# Fitting a nanobody to a Nitriliruptor response regulator

Our target was a response regulator transcription factor from Nitriliruptor.

Target sequence: MTRILIVEDDPHVAALVTGLLEFEGYEVVTAVDGLEGLFKVRNADVDAVVLDVMMPDIDGTRVLQQLLEEHDGSLPVPILVMTGSTLGARRCRELLGVRAVIDKPFDPEVLVERVREMLAAATDGPTS

The site combined a hydrophobic helical patch with neighboring loops rich in aspartate, and our binder was a nanobody of 117 residues.

Starting sequence: QVQLQESGGGLVEAGGSLRLSCLGSGLTYPLLNMGWFRQAPGKEREFVASISEDGITKNYADSVKGRFTISRDNAKNTVYLQMSSLKPEDTAVYYCAGLLPNYSIVWGQGTQVTVSS

Predicted complex (target, then binder):
């Protein structure tokens, strides 16, 4: 079963995204902040990450930069970024590409589509 | 070189209390988020609690909410876990963790907590 990590400090957003992904048949694990999130990205057996970069205690953009640096410009698993910040969204699009970023508030169908898309690219892409 | 050292573990009866401490050394700058994880025999290491750099934002696993309190003293480079109403299910090795400014995680060596029924 495909396991997706959600890193989100807002419990209402975490519950919404969890429900959407579980309805699609994914297993969901959550992290409430960047420390738990980084632990799980590096140590948990997850297939993809949905990351809210607007957490009060950690700069999600810097998390992405660090993961990219550790992996020679690539990510250990696909990451879909959620953000309510125009500046944060621009930074993440520059790092990951436009399809790896979704703005809050988001259309639930778009979130599900983007998760499916990034999982498919990770298993069927020319680099995998 | 940054190191974390846990203390305060031990054997305690169910319903009892313990206070874990985690001292950071070799710091040229403060750690960002700090927290506690635990690992029971035969289980994966799991999140227990975290605290932001300024000490204001605190998060807890559901299984410990209302019983455990995390705090930090940045002047002493120390994070604490006050554990109350302990249950046998809390038996585990407890690990301190902290984020470096480059977002690497530094870990302590762990301290054993054993809760007898």
């Amino acid at each position: 079963m495909t396991r997706i990590l959600i890193v989100e400090d807002d419990p209402h957003v975490a519950a919404l995204v969890t429900g959407l992904l579980e309805f699609e048949g994914y297993e969901v694990v959550t992290a409430v902040d960047g420390l738990e999130g980084l632990f799980k990205v590096r140590n948990a057996d997850v297939d993809a990450v949905v990351l809210d970069v607007m957490m009060p205690d950690i700069d999600g953009t810097r998390v992405l930069q660090q993961l990219l640096e550790e992996h020679d410009g690539s990510l250990p698993v696909p990451i879909l970024v959620m953000t309510g910040s125009t500046l944060g969204a621009r930074r993440c699009r520059e790092l990951l590409g436009v399809r790896a970023v979704i703005d809050k508030p988001f259309d639930p169908e778009v979130l599900v589509e983007r998760v499916r898309e990034m999982l498919a690219a990770a298993t069927d892409g020319p680099t995998s | 070189q940054v190191q974390l050292q846990e203390s305060g573990g031990g054997l305690v009866e169910a319903g009892g209390s313990l206070r874990l401490s985690c001292l950071g050394s070799g710091l040229t700058y403060p750690l960002l988020n700090m927290g506690w994880f635990r690992q029971a025999p035969g289980k994966e290491r799991e999140f227990v609690a975290s605290i932001s750099e300024d000490g204001i934002t605190k998060n807890y696993a559901d299984s410990v909410k209302g019983r455990f309190t995390i705090s930090r003293d940045n002047a002493k480079n120390t994070v604490y876990l006050q554990m109350s109403s302990l249950k046998p299910e809390d038996t585990a090795v407890y690990y301190c963790a902290g984020l470096l400014p480059n977002y690497s995680i530094v870990w302590g060596q762990g301290t054993q907590v054993t809760v007898s029924s």

Numbering runs sequentially along each chain, without an antibody scheme. All structures and effects on binding were computed, and none was tested by experiment.

At the outset, binder residues Phe37, Arg45, Leu99, Ile105 and Trp107 covered the target's Leu35, Leu38 and Phe39. Tyr103, in the binder's CDR3 loop, lay against target Leu38, Ile58, Arg62 and Val63. On the acidic side, binder Asn33 and Ser50 hydrogen-bonded to target Asp33. A script then chose mutations, and each design was compared with the current lead from which it was made.

## 1. p.Asn33Ala, p.Ser50Asn, p.Tyr103Ser and p.Ser104Asn

We began with p.Asn33Ala, p.Ser50Asn, p.Tyr103Ser and p.Ser104Asn, which together ranked lower than the starting nanobody. No reliable pose emerged, so we could reason only from the old contacts. Both partners of target Asp33 had changed and the binder's Tyr103 ring was gone; any of these changes could have mattered.

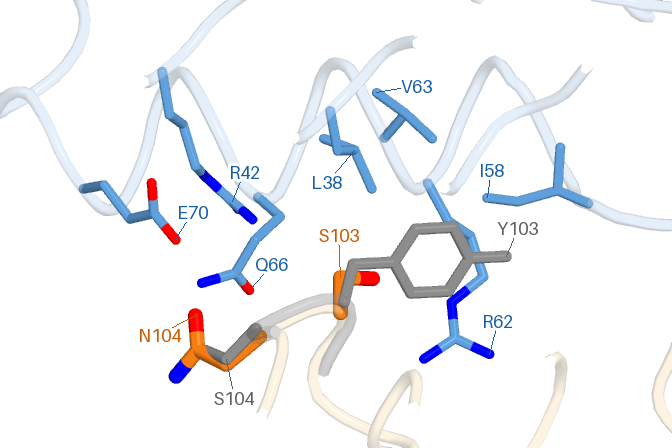
Mutations p.Tyr103Ser and p.Ser104Asn are laid onto the earlier pose, with old side chains gray, new ones orange, and target residues including Leu38, Arg42 and Arg62 blue. Throughout, dashed lines are the polar contacts of just the one model drawn; some don't hold up in repeat predictions, and the text doesn't count them.

## 2. p.Tyr103Arg and p.Ser104Asp

The CDR3 pair p.Tyr103Arg and p.Ser104Asp was computed to be strongly unfavorable, and its placement was uncertain. Binder Ser104 had only grazed target Arg42, whereas Tyr103 had packed broadly and hydrogen-bonded to the backbone of target Asp59. A charge probably suited that partly hydrophobic surface poorly, although the mutations were not separated.

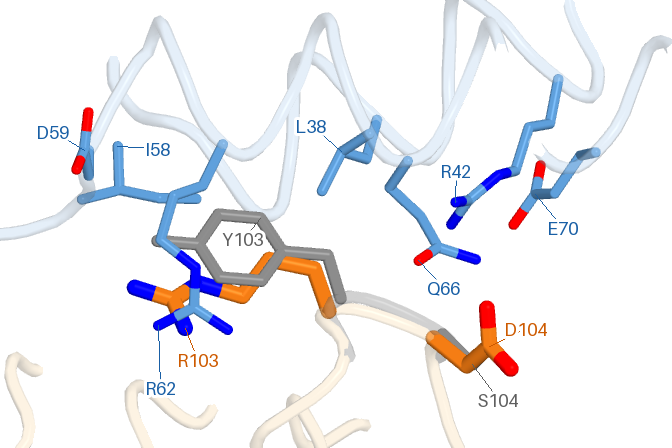
Mutations p.Tyr103Arg and p.Ser104Asp are overlaid on the earlier pose near target Leu38, Arg42, Asp59 and Arg62.

## 3. p.Met34Gln

In CDR1, p.Met34Gln left predicted binding essentially unchanged. Methionine and glutamine each made only marginal contact with target Leu35, so the interface apparently asked little of this side chain. The starting nanobody remained the current lead.

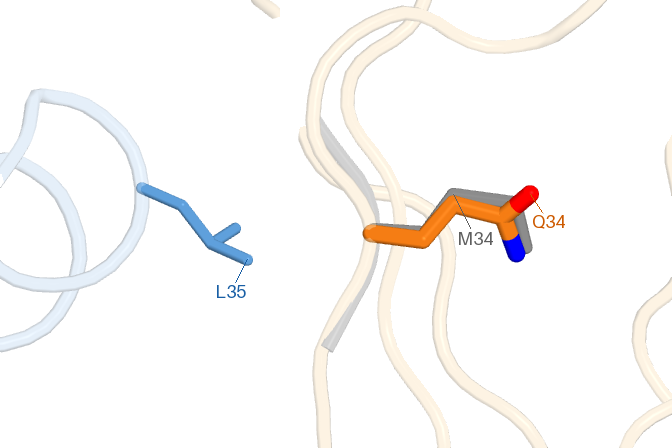
Mutation p.Met34Gln appears beside target Leu35.

## 4. p.Met34Gln and p.Thr57Arg

Combining p.Met34Gln with p.Thr57Arg was predicted to boost binding. In CDR2, threonine had made no lasting contact, but the longer, positively charged arginine packed against target Pro56 and Asp57 and formed a salt bridge with the latter. Meanwhile, binder Asn33 lost its hold on that aspartate.

Because the glutamine alone had been neutral, the arginine was the likely source of the gain. Both mutations entered the current lead.

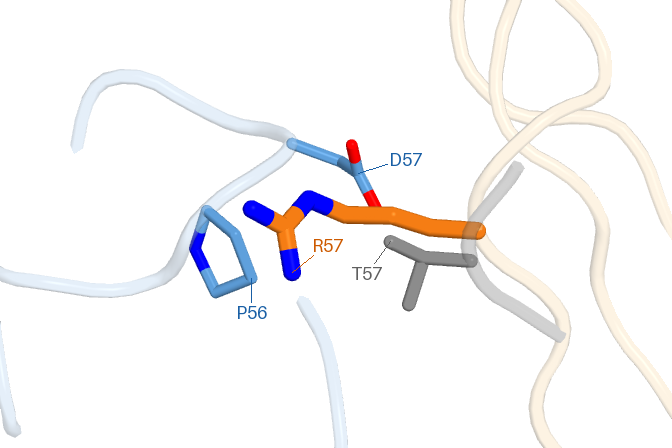
Mutation p.Thr57Arg is shown with target Pro56 and Asp57.

## 5. p.Asn102Tyr

With p.Asn102Tyr in CDR3, the design ranked far lower than the current lead. Old and new residues alike just brushed target Gln66, so the contacts did not explain the drop.

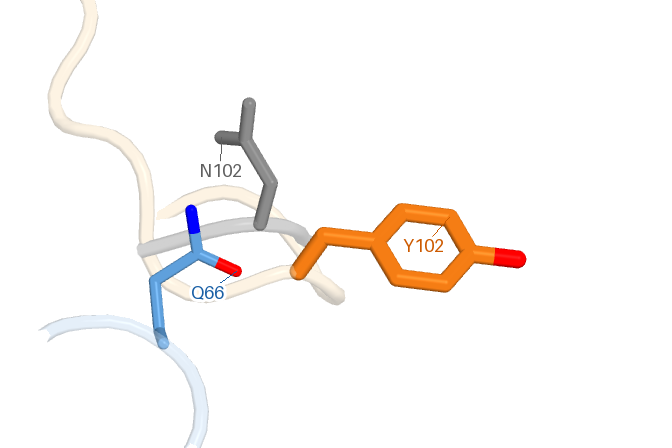
Mutation p.Asn102Tyr appears near target Gln66.

## 6. p.Arg57Ser

The design carrying p.Arg57Ser was predicted to bind more weakly. Serine gave up the packing on target Pro56 and the salt bridge to target Asp57, which it now scarcely reached. This supported the idea that length and positive charge were useful here, and the arginine stayed.

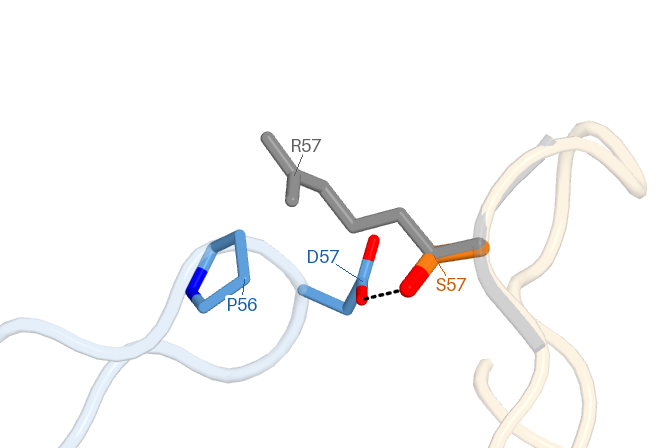
Target Pro56 and Asp57 are drawn alongside p.Arg57Ser.

## 7. p.Ser104Pro

Back in CDR3, p.Ser104Pro was predicted to destabilize the complex. A faint contact with target Arg42 disappeared, while binder Asn33 recovered its hydrogen bond to target Asp57. Those shifts explained little; proline's rigid backbone may instead have strained the loop beside binder Tyr103.

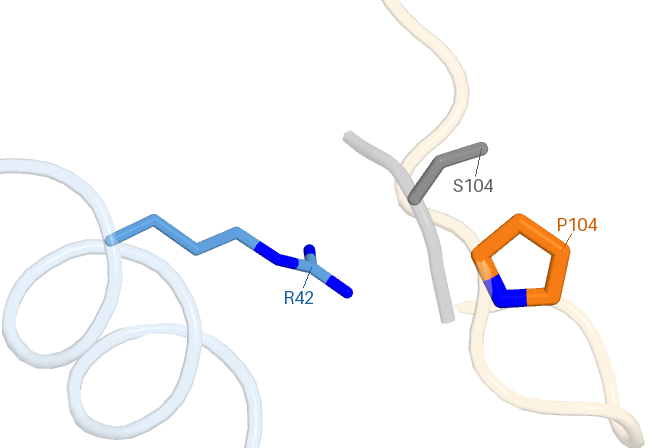
Mutation p.Ser104Pro is shown with target Arg42.

## 8. p.Arg57Lys and p.Leu99Asn

Together, p.Arg57Lys and p.Leu99Asn were predicted to diminish binding sharply, and they yielded no dependable pose. Lysine preserved the charge that had paired with target Asp57, though with different geometry. Asparagine put a polar amide where leucine had covered target Leu35 and Leu38. Losing that hydrophobic contact was a plausible cause, but it was never tested alone.

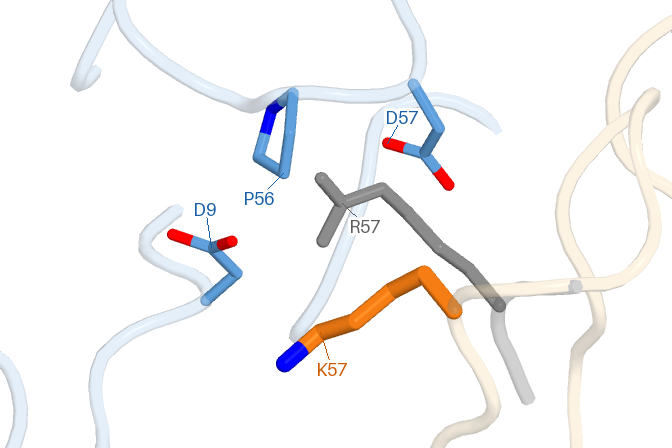
Mutation p.Arg57Lys appears with target Asp9, Pro56 and Asp57.

## 9. p.Tyr103Trp

Exchanging aromatic rings through p.Tyr103Trp was computed to be highly unfavorable. Tryptophan still met target Leu38, Arg62, Val63 and Gln66, and added packing on Asp59. However, it lost target Ile58, and its backbone no longer hydrogen-bonded to target Arg42. The larger ring probably could not sit as tyrosine had.

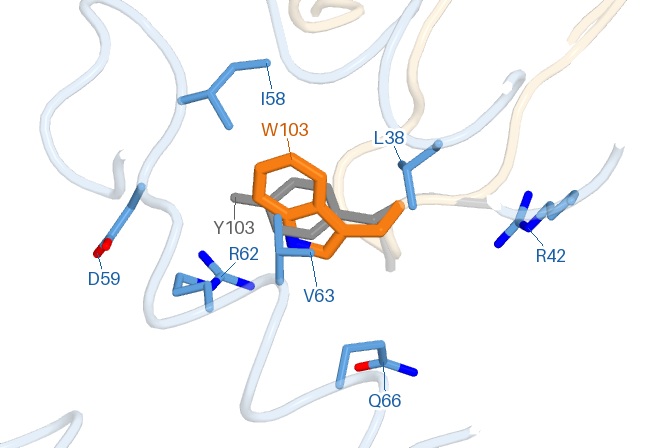
Mutation p.Tyr103Trp is shown among target Leu38, Arg42, Ile58, Asp59 and Arg62.

## 10. p.Ser50Phe, p.Arg57Pro, p.Asn102Leu and p.Ser104Arg

A design combining p.Ser50Phe, p.Arg57Pro, p.Asn102Leu and p.Ser104Arg ranked far lower and could not be placed with confidence. Phenylalanine could not supply serine's hydrogen bond to target Asp33, nor proline the salt bridge to target Asp57. Both losses may have contributed, as may the CDR3 changes.

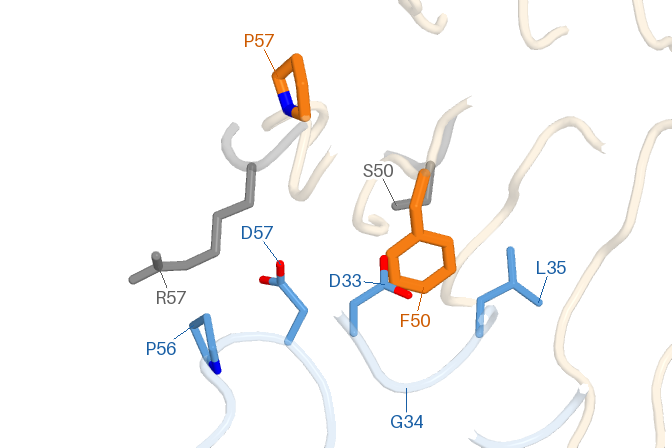
Mutations p.Ser50Phe and p.Arg57Pro are laid onto the earlier pose beside target Asp33, Pro56 and Asp57.

## 11. p.Ser50Arg

On its own, p.Ser50Arg was predicted to destabilize the complex severely, leaving the pose unresolved. Serine had hydrogen-bonded to target Asp33, and we might have expected arginine to suit an aspartate. The likelier reading was that this position lacked room, which also fitted the earlier designs containing asparagine or phenylalanine here.

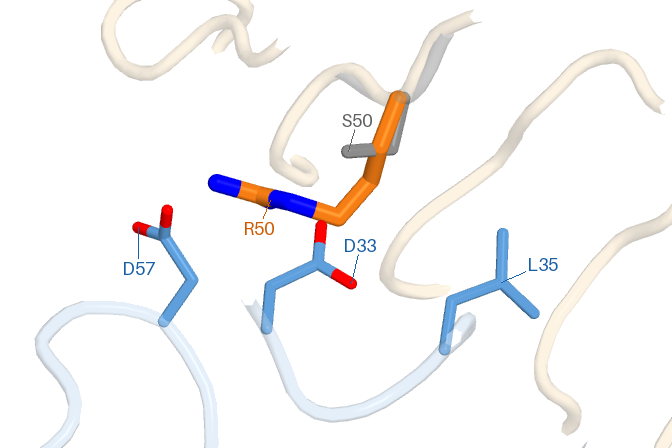
Mutation p.Ser50Arg is superimposed on the earlier pose with target Asp33, Leu35 and Asp57.

## 12. p.Ser52Thr and p.Ala97Leu

With p.Ser52Thr and p.Ala97Leu, the nanobody was predicted to bind much more weakly. Binder Ser52 had rested against target Asp57, and Ala97 had lightly touched target Leu35. Both mutations added bulk, so crowding was possible, but there was no trustworthy pose to check.

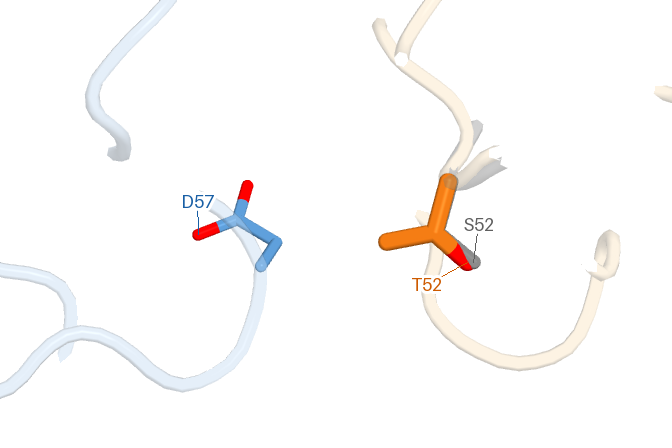
Mutation p.Ser52Thr appears next to target Asp57.

## 13. p.Ser104Ile

The mutation p.Ser104Ile ranked about level with the current lead and was not kept. It traded a glancing contact with target Arg42 for one with target Glu70. This side chain seemed peripheral, consistent with proline's earlier effect arising in the backbone.

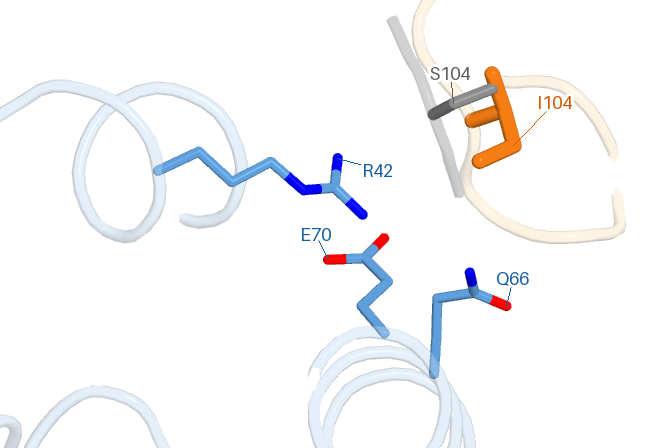
Target Arg42, Gln66 and Glu70 are drawn with p.Ser104Ile.

## 14. p.Tyr103Ile

Next, p.Tyr103Ile was predicted to diminish binding. Isoleucine retained packing on target Leu38, Ile58, Val63 and Gln66, but lost target Arg62 and the backbone hydrogen bond to Arg42. Binder Asn33 regained its contacts with target Asp57, evidently without compensating. Hydrophobicity alone seemed unable to replace tyrosine's shape and reach.

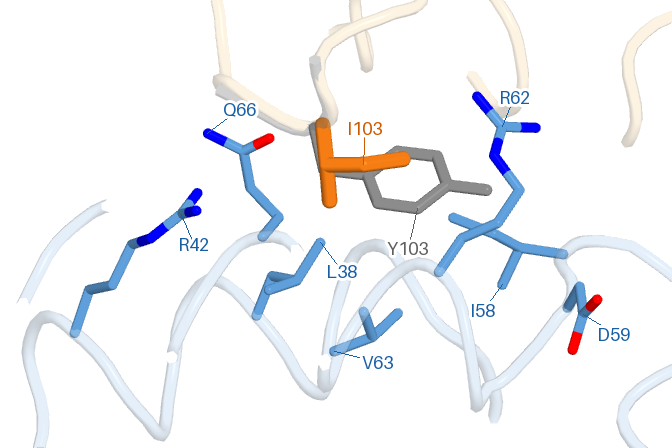
Mutation p.Tyr103Ile is shown among target Leu38, Arg42, Ile58, Arg62 and Val63.

## 15. p.Ser52Glu and p.Ile105Ala

The pairing of p.Ser52Glu and p.Ile105Ala was computed to be very unfavorable, with no convincing arrangement of the complex. Glutamate brought a negative charge to a position beside target Asp57, while alanine removed most of a side chain that had covered target Leu35, Leu38 and Phe39. Repulsion, lost packing or both could have been responsible.

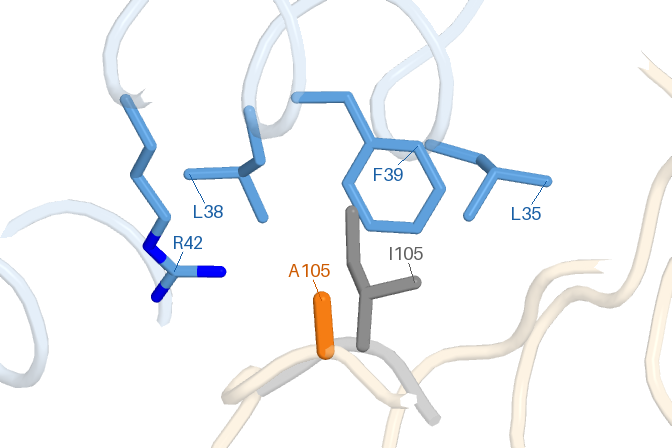
Mutation p.Ile105Ala appears with target Leu35, Leu38, Phe39 and Arg42.

## 16. p.Gly98Ala

Adding a methyl group through p.Gly98Ala was predicted to stabilize the complex. This CDR3 position hardly touched target Leu35 before or after, but binder Asn33 again packed against and hydrogen-bonded to target Asp57. Alanine may have steadied the loop, although its own contacts offered no explanation. This design became the current lead.

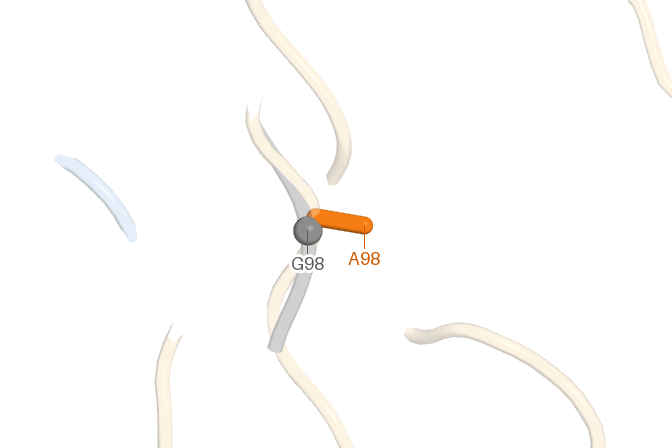
Mutation p.Gly98Ala is shown with no target residue close enough to draw.

## 17. p.Lys58Thr

In CDR2, p.Lys58Thr ranked higher and was carried forward. Neither residue made persistent contact with the target, but neighboring binder Asn59 gained a hydrogen bond to target Glu36. The benefit was presumably indirect, perhaps through a small adjustment of the strand.

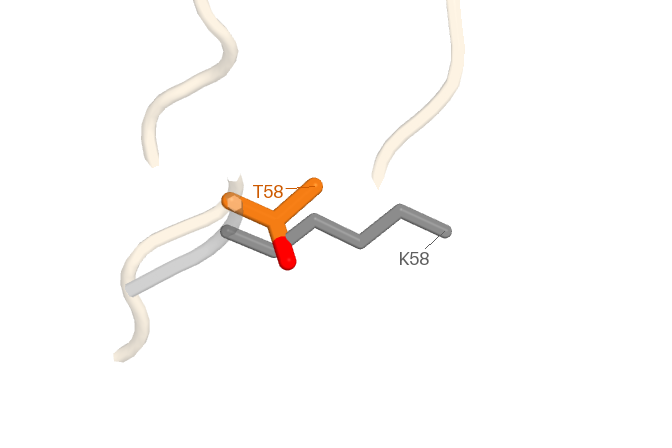
Mutation p.Lys58Thr appears without target residues, none being near enough to include.

## 18. p.Asn33Gln, p.Gln34Glu, p.Asn59Tyr and p.Asn102Asp

The design with p.Asn33Gln, p.Gln34Glu, p.Asn59Tyr and p.Asn102Asp was predicted to bind more tightly and became the current lead. Where binder Asn33 had hydrogen-bonded to target Asp57, the longer Gln33 bonded to target Asp33 and the backbone of Leu35, while packing against all three.

Binder Tyr59 gave up the hydrogen bond to target Glu36, but extended its packing from target Val32 to Asp9 and Asp33. Binder Glu34 and Asp102 stayed at the margins. Elsewhere, binder Phe47 regained contact with target Val32, and binder Arg57 its salt bridge to target Asp57. The new glutamine and tyrosine were plausible contributors, but no mutation was isolated.

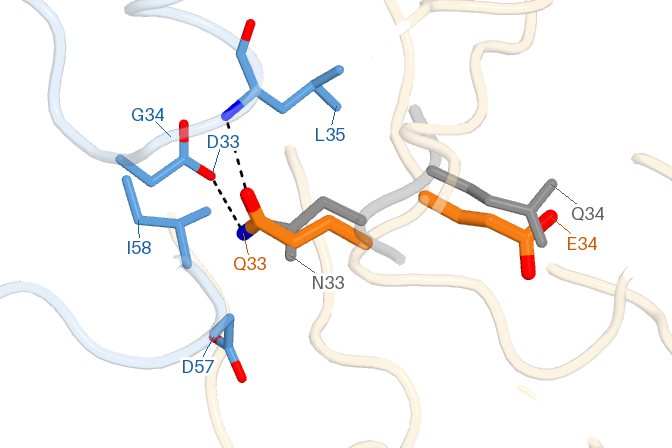
Mutations p.Asn33Gln and p.Gln34Glu are shown with target Asp33, Leu35 and Asp57.

## What the predictions favored

Design 18 was the best overall, ranking far higher than the start, with a confidently modeled interface. Relative to the starting nanobody, it carried p.Asn33Gln, p.Met34Glu, p.Thr57Arg, p.Lys58Thr, p.Asn59Tyr, p.Gly98Ala and p.Asn102Asp.

Final sequence: QVQLQESGGGLVEAGGSLRLSCLGSGLTYPLLQEGWFRQAPGKEREFVASISEDGIRTYYADSVKGRFTISRDNAKNTVYLQMSSLKPEDTAVYYCAALLPDYSIVWGQGTQVTVSS

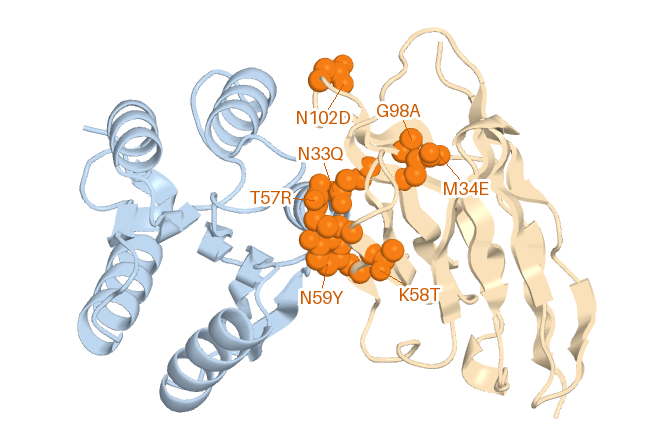
The whole final complex shows the target in pale blue and the binder in pale orange, with side chains that differ from the start as orange spheres.

So what did this target want? Over its Leu35, Leu38 and Phe39, the predictions favored hydrophobic cover from binder Leu99 and Ile105, supported by framework residues Phe37, Arg45 and Trp107, which were never varied. At binder position 103, they preferred tyrosine to both tryptophan and isoleucine.

Facing the acidic loops, they favored a small hydrogen-bonding serine at binder position 50 and a long, positive arginine at 57. Binder Gln33 and Tyr59 were favored as part of a group, while Ala98 and Thr58 appeared to help indirectly.

The predictions argued against bulk at binder position 50, tyrosine at 102 and proline at 104. With less certainty, because the mutations came in pairs, they also disfavored larger residues at 52 and 97, a polar one at 99 and a small one at 105. Even beside aspartates, positive charge seemed useful only where the side chain had room.